Interviewer: The target is a phage tail assembly protein from Enterobacteriaceae, and the site is a largely hydrophobic surface of helices and adjoining loop. The binder is a nanobody, numbered sequentially along its chain.

Target: MAQDYHHGVRVVEINEGKRGKTEIAEIVLRKPQSGALRGTRLQAIMDMDVGAMMTIIPRISTPALTAQEMAEMDPADLTALSVEVVTFLLKKSVLAGLPTA

Starting binder: QVQLQESGGGLVQAGGSLRLSCAASGSIFSILLTGWYRQAPGKQRELVAAIFGGGGTAYANSVKGRFTISRDNAANTVYLQMNSLKPEDTAVYYCNVFARLLSGALGQYWGQGTQVTVSS

A model of the two together, with the target as the first chain:
Amino acid sequence: MAQDYHHGVRVVEINEGKRGKTEIAEIVLRKPQSGALRGTRLQAIMDMDVGAMMTIIPRISTPALTAQEMAEMDPADLTALSVEVVTFLLKKSVLAGLPTA
Amino acid sequence: QVQLQESGGGLVQAGGSLRLSCAASGSIFSILLTGWYRQAPGKQRELVAAIFGGGGTAYANSVKGRFTISRDNAANTVYLQMNSLKPEDTAVYYCNVFARLLSGALGQYWGQGTQVTVSS
Repeated sequence: MAQDYHHGVRVVEINEGKRGKTEIAEIVLRKPQSGALRGTRLQAIMDMDVGAMMTIIPRISTPALTAQEMAEMDPADLTALSVEVVTFLLKKSVLAGLPTA
Repeated sequence: QVQLQESGGGLVQAGGSLRLSCAASGSIFSILLTGWYRQAPGKQRELVAAIFGGGGTAYANSVKGRFTISRDNAANTVYLQMNSLKPEDTAVYYCNVFARLLSGALGQYWGQGTQVTVSS
């Protein structure tokens, strides 16, 4: 599950991350800047629309994910990354006092 | 703030069906994501199915075609219909709700879990 280490950066453990035959154990997400949000609807991101998540996550991830990698992503990894995207955009002061769920 | 009521678990023969329910109540503005997770003895907890706020769904490969996640927005309840059950599906099933509260803040909540046992 994700850890909140610094403002603007999140490290997310990946269960089934792959690039070819190489395993990816972690994806680092950066806080989205205005450019990362262009071409998406803010309301769709705030409603956690799957299509919006698949659009924004590769723009802010390290390693930078391809559209194919997003489409083939393990559902658990997609949900973990999506939670972190929304958390960047909203205050997290009331998130049960936990850095991750 | 938010309470989850899970139900629907039990003992069933292989090939049978169960329907799990996760009803959320409390100071909820909107539910952004609901996931069903499971944990078998000696194994790590794994996501089984998720439903996103926009209605999109995702499934673990081990359950695709057999399990269906769905939502009743009027009741703030998410269901997991489990068909063609196998002994390998035996686990404690937990719901997890990620929600925006009436205060405007985010919250994540876990149910207590419900046992599903599939006999051969």

Designer: Every structure and outcome here is predicted, not measured. Mutations are always in the binder, and each variant is compared with the current lead, initially this starting design.

Interviewer: L32 in CDR1 contacts target D47 and M48, and F98 in CDR3 rests against target M48, V83 and V86. Should I prioritize L32V/F98V?

Designer: No, predicted binding falls sharply, and no reliable pose emerges. Two smaller side chains probably leave this hydrophobic patch poorly covered, though their effects can't be separated.

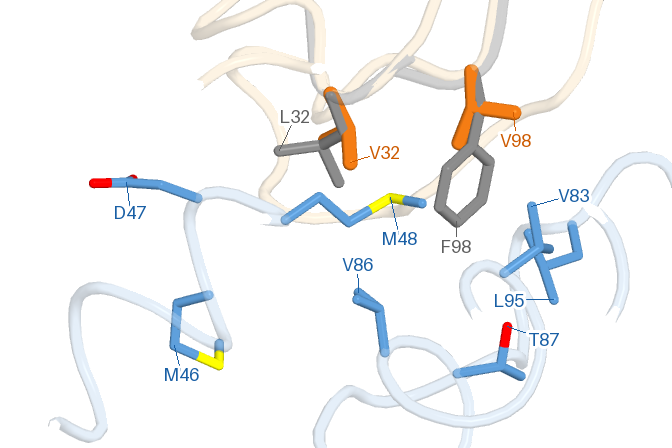
L32V/F98V overlaid on the earlier pose, with old side chains gray, new ones orange, and target residues including M48, V83 and V86 blue. Throughout, dashed lines are the polar contacts of just the one model drawn; only those that persist from model to model count as bonds in the text.

Interviewer: Y59 in CDR2 grazes target P75, while L106 in CDR3 contacts target V86 and L90. Is Y59M/L106I a gain-of-binding variant?

Designer: No, it is predicted to lose binding. Its placement is uncertain, but isoleucine's branch near the backbone may suit that helix less well.

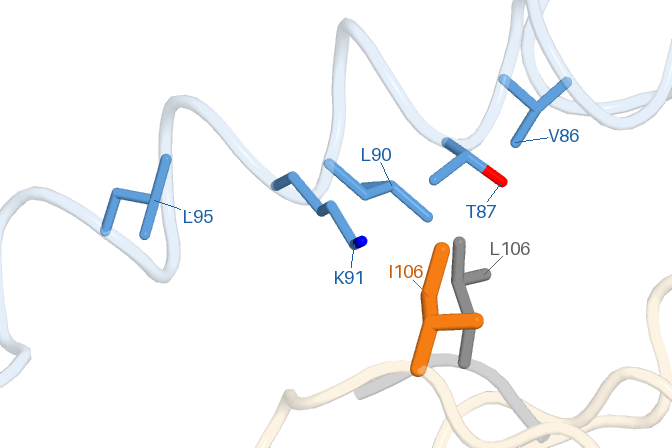
L106I near target V86, T87 and L90.

Interviewer: L32M/F52I changes L32, beside target D47 and M48, and CDR2's F52, which meets target M48, V50, L78 and T79. What is the expected outcome?

Designer: Probably much diminished binding, with no dependable pose. Isoleucine may fit poorly where the ring sat, but L32M could also contribute.

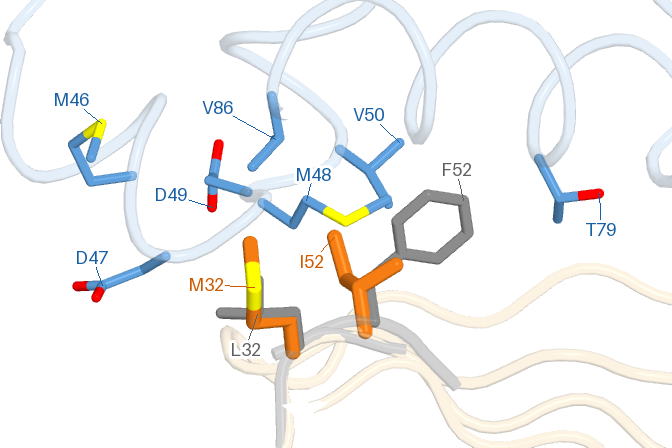
L32M/F52I overlaid on the earlier pose near target M48, V50 and T79.

Interviewer: In CDR2, G56 brushes target V50 and A58 contacts target P75. Does G56D/A58V reduce affinity?

Designer: No, it raises predicted affinity and becomes the current lead. The pose shifts, D56 settles against V50, and V58 keeps the P75 contact. Fuller packing plausibly outweighs repulsion between D56 and nearby target D49.

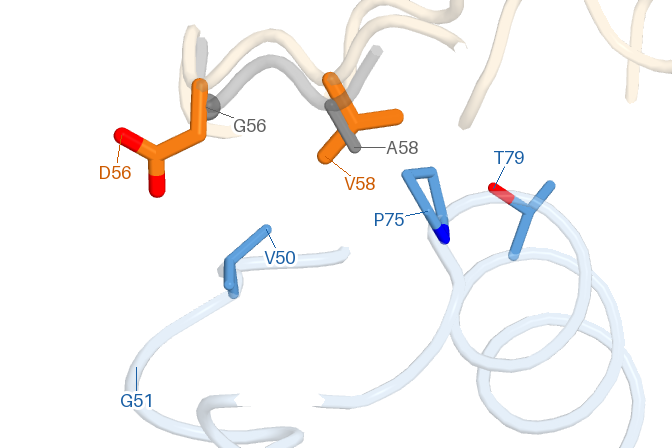
G56D/A58V near target V50 and P75.

Interviewer: Y59 still skims target P75, and G104 in CDR3 has no steady partner. Will Y59H/G104E engage the target more strongly?

Designer: No, about as strongly in the prediction, so the current lead stays. H59 remains peripheral and E104 finds no lasting contact, which probably explains it.

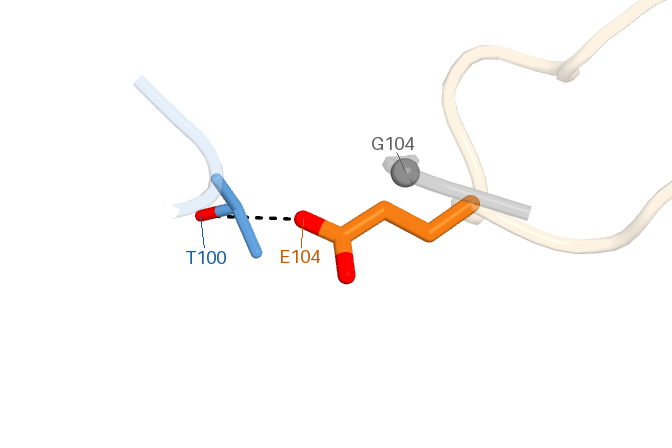
G104E with target T100.

Interviewer: D56 lies against target V50 near D49, and L106 against target V86 and L90. Should I prioritize D56T/L106K?

Designer: No, predicted binding falls. T56 keeps V50 without the repulsion, while K106 contacts target V86, T87 and L90 and hydrogen-bonds to L90's backbone. Those contacts don't explain the loss, though placing a charge against hydrophobic residues may be costly.

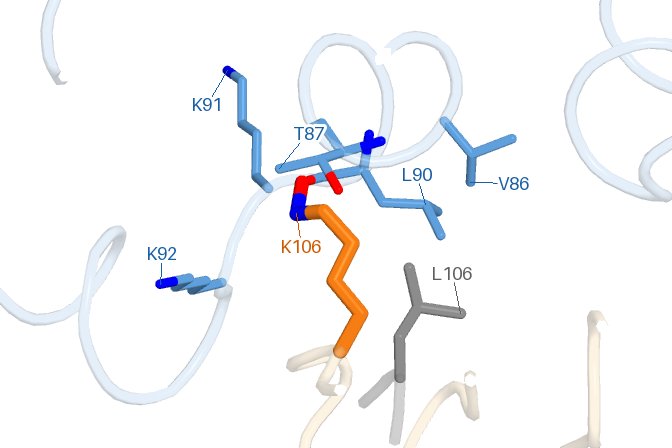
L106K near target V86, T87 and L90.

Interviewer: L32 now only brushes target M46, M48 and V86, while F98 covers target M48, V83 and V86. Does L32F/F98P count as a gain?

Designer: No, it loses a great deal of predicted binding and has no trustworthy pose. Proline removes the aromatic ring and constrains the backbone, which could mask any effect of L32F.

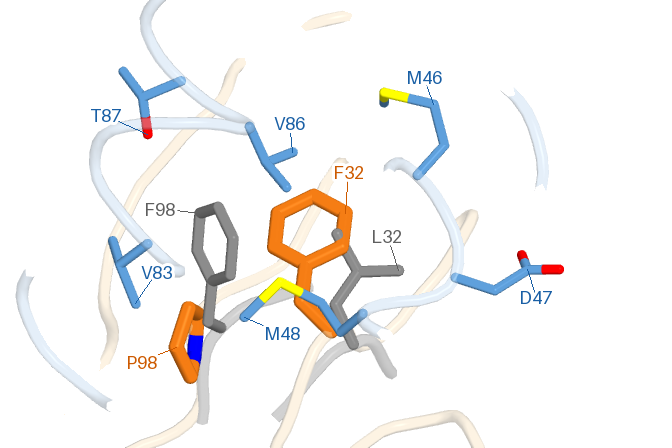
L32F/F98P overlaid on the earlier pose near target M46, M48 and V86.

Interviewer: F52 contacts target M48, V50 and L78, and R100 in CDR3 grazes target M46. What should I expect from F52L/R100M?

Designer: Probably far weaker binding. The binder can't be placed reliably, so lost packing at position 52 is only a possible cause.

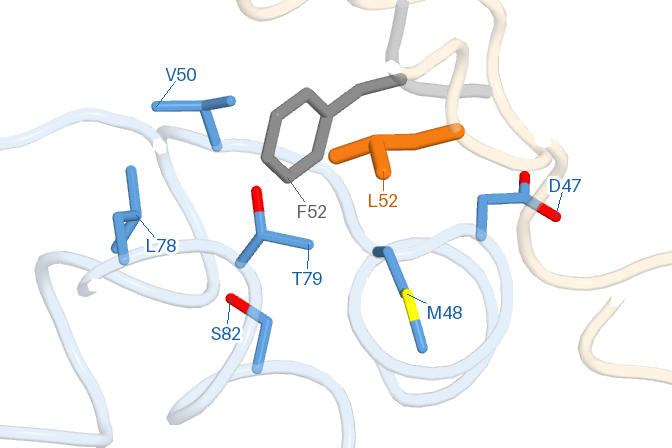
F52L near target M48, V50 and L78.

Interviewer: F98R/R100H replaces the ring on target M48, V83 and V86, plus the arginine near target M46. Does it reduce affinity?

Designer: Yes, predicted affinity drops steeply, leaving no convincing pose. A charged arginine at 98 is probably a poor match for that nonpolar patch.

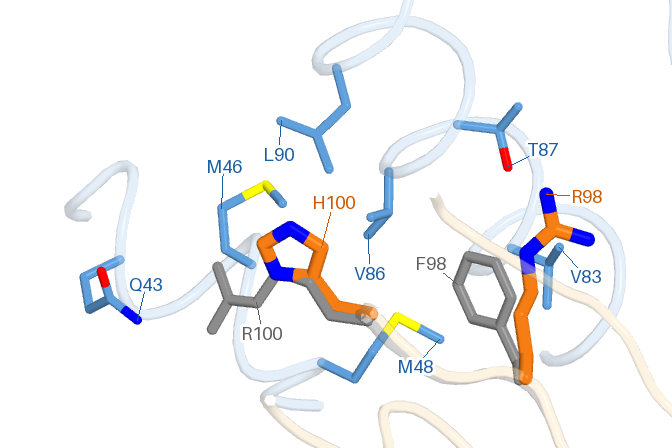
F98R/R100H overlaid on the earlier pose near target M46, M48, V83 and V86.

Interviewer: F98I/R100I puts isoleucines at those same contacts. Will it engage more strongly?

Designer: No, much less strongly in the prediction, again without a settled pose. Hydrophobicity alone may not replace phenylalanine's broad face, although R100 changes too.

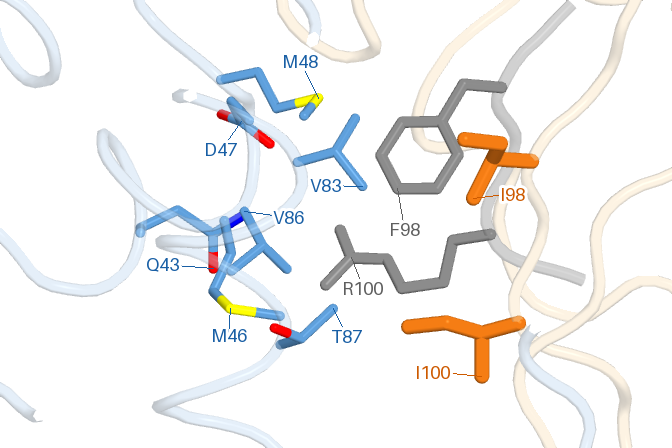
F98I/R100I near target M46, M48, V83 and V86.

Interviewer: L33 in CDR1 sits against target M48 and T79, and Y59 skims target P75. Is L33T/Y59V worth prioritizing?

Designer: No, predicted binding falls. V59 still skims P75, but T33 loses T79 and hardly reaches M48. The pose shifts, and binder F52 loses target L78. The smaller, polar threonine probably loosens the packing.

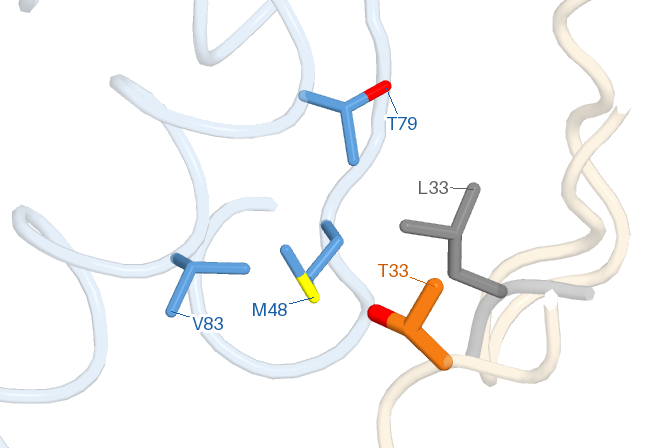
L33T near target M48, T79 and V83.

Interviewer: G53 in CDR2 lightly touches target D47 and M48, as Y59 does target P75. Is G53A/Y59R a gain-of-binding variant?

Designer: No, it is predicted to lose binding, and its pose is uncertain. Position 53 may need glycine's small size or flexibility, though the arginine could also matter.

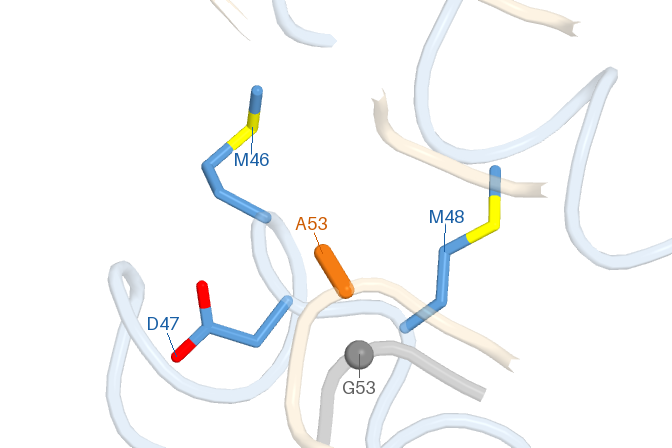
G53A near target M46, D47 and M48.

Interviewer: L32 grazes target M46, M48 and V86, and F52 lies against target M48, V50 and L78. What is the expected outcome of L32Y/F52M?

Designer: Probably improved binding, making this the current lead. In a shifted pose, Y32 presses against target M46, M48 and L90, while M52 keeps only M48. Binder L33, V58 and L106 lose their packing with target T79, P75 and V86, respectively. Tyrosine's wider reach may compensate, but neither mutation is tested alone.

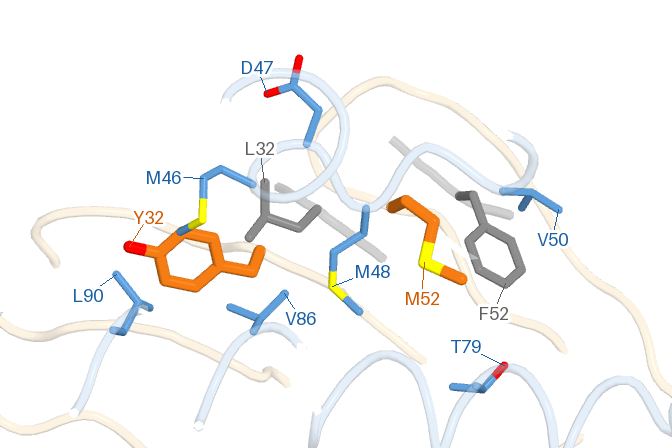
L32Y/F52M near target M46, M48, V50 and L90.

Interviewer: R100 now rests on target L90, and Y59 still brushes target P75. Does Y59E/R100S reduce affinity?

Designer: No, predicted affinity stays about the same, and the current lead is kept. E59 brushes P75 and S100 has no stable contact, suggesting that the arginine is dispensable here.

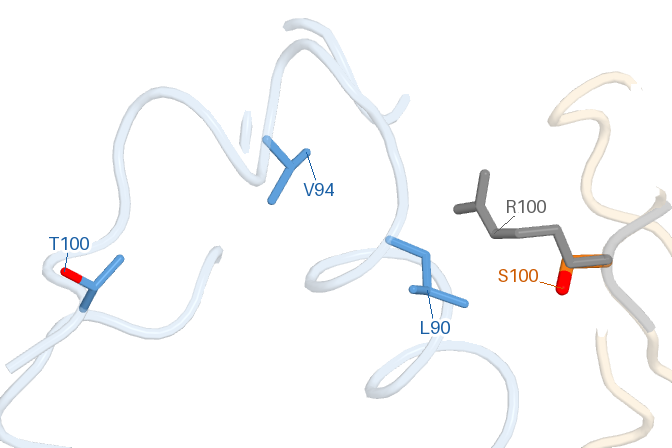
R100S with target L90, V94 and T100.

Interviewer: R100V/L102V changes that arginine on target L90 and a CDR3 leucine with no steady contact. Will it engage more strongly?

Designer: No, far less strongly by prediction, with no reliable placement. The contacts don't explain this, since serine is tolerated at 100. The valines might alter the loop's shape.

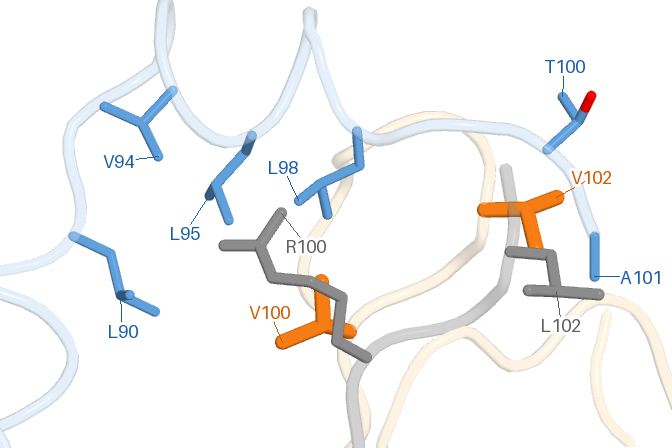
R100V/L102V with target L90, V94 and L95.

Interviewer: S30 in CDR1 has no steady partner, and L106 now contacts target T87 and L90. Should I prioritize S30R/L106F?

Designer: Yes, predicted binding rises, and it becomes the current lead. R30 forms a salt bridge with target D47, lies against target M46 and hydrogen-bonds to its backbone. F106 meets target L90 and K91. Both the charge pairing and the larger nonpolar surface may help.

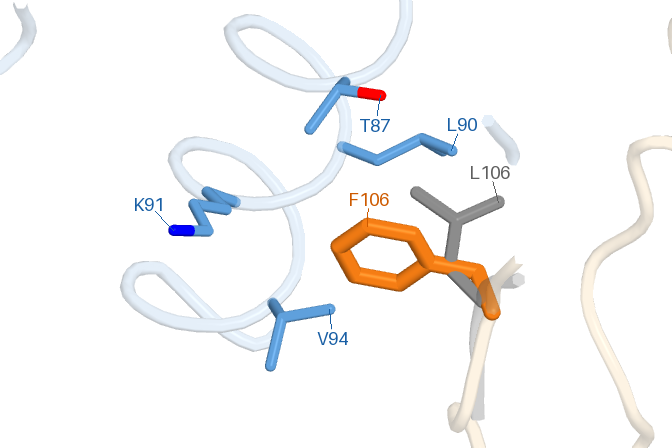
L106F near target L90 and K91.

Interviewer: M52 contacts target M48, while V58 skims target V50, P75 and T79. Does M52Y/V58D gain binding?

Designer: No, the predicted loss is large, and no credible pose remains. Aspartate may be unwelcome beside this mostly nonpolar surface, or tyrosine may not fit at 52.

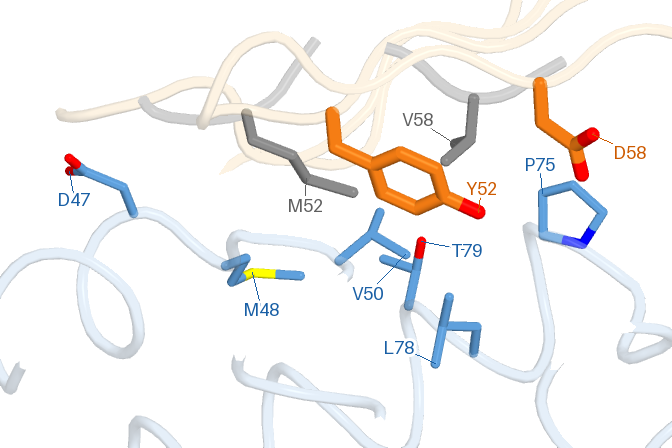
M52Y/V58D near target M48, V50, P75 and T79.

Interviewer: Which design comes out best overall?

Designer: The one carrying S30R/L32Y/F52M/G56D/A58V/L106F. It is predicted to bind far better than the start, with a confidently modelled interface.

Final binder: QVQLQESGGGLVQAGGSLRLSCAASGSIFRIYLTGWYRQAPGKQRELVAAIMGGGDTVYANSVKGRFTISRDNAANTVYLQMNSLKPEDTAVYYCNVFARLLSGAFGQYWGQGTQVTVSS

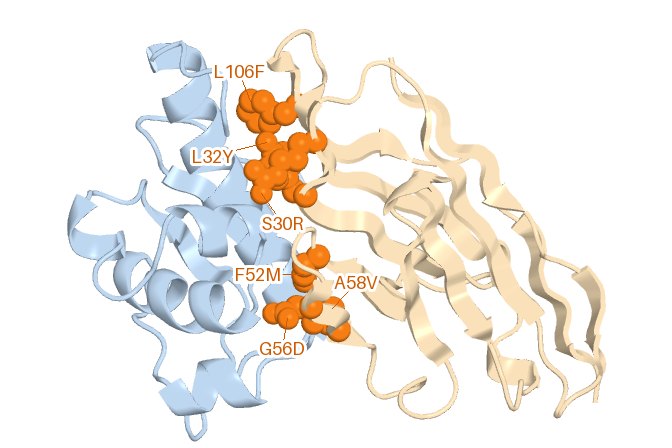
The final complex, with the target pale blue, the binder pale orange and side chains that differ from the start as orange spheres.

Interviewer: What does this target want from a binder?

Designer: The predictions favor hydrophobic cover around target M48, supplied by binder Y32, L33, M52 and F98. They also favor aromatic rings along the target helix bearing V83, V86 and L90: binder F98 meets all three, Y32 reaches V86 and L90, and F106 meets L90 and K91.

Polar contacts surround that core. Target D47 pairs with binder R30 and makes a backbone hydrogen bond with binder G54. Binder Y32 and D56 hydrogen-bond to the backbones of target A101 and V50, respectively.

Because the mutations come in pairs, advice on single positions remains an inference. The predictions favor keeping binder F98, L33 and G53, with a small hydrophobic residue at 58. They argue against charges at binder 58, 98 and 106, and against valines together at 100 and 102. Shape appears to matter too, since even swaps between hydrophobic side chains can cost predicted binding.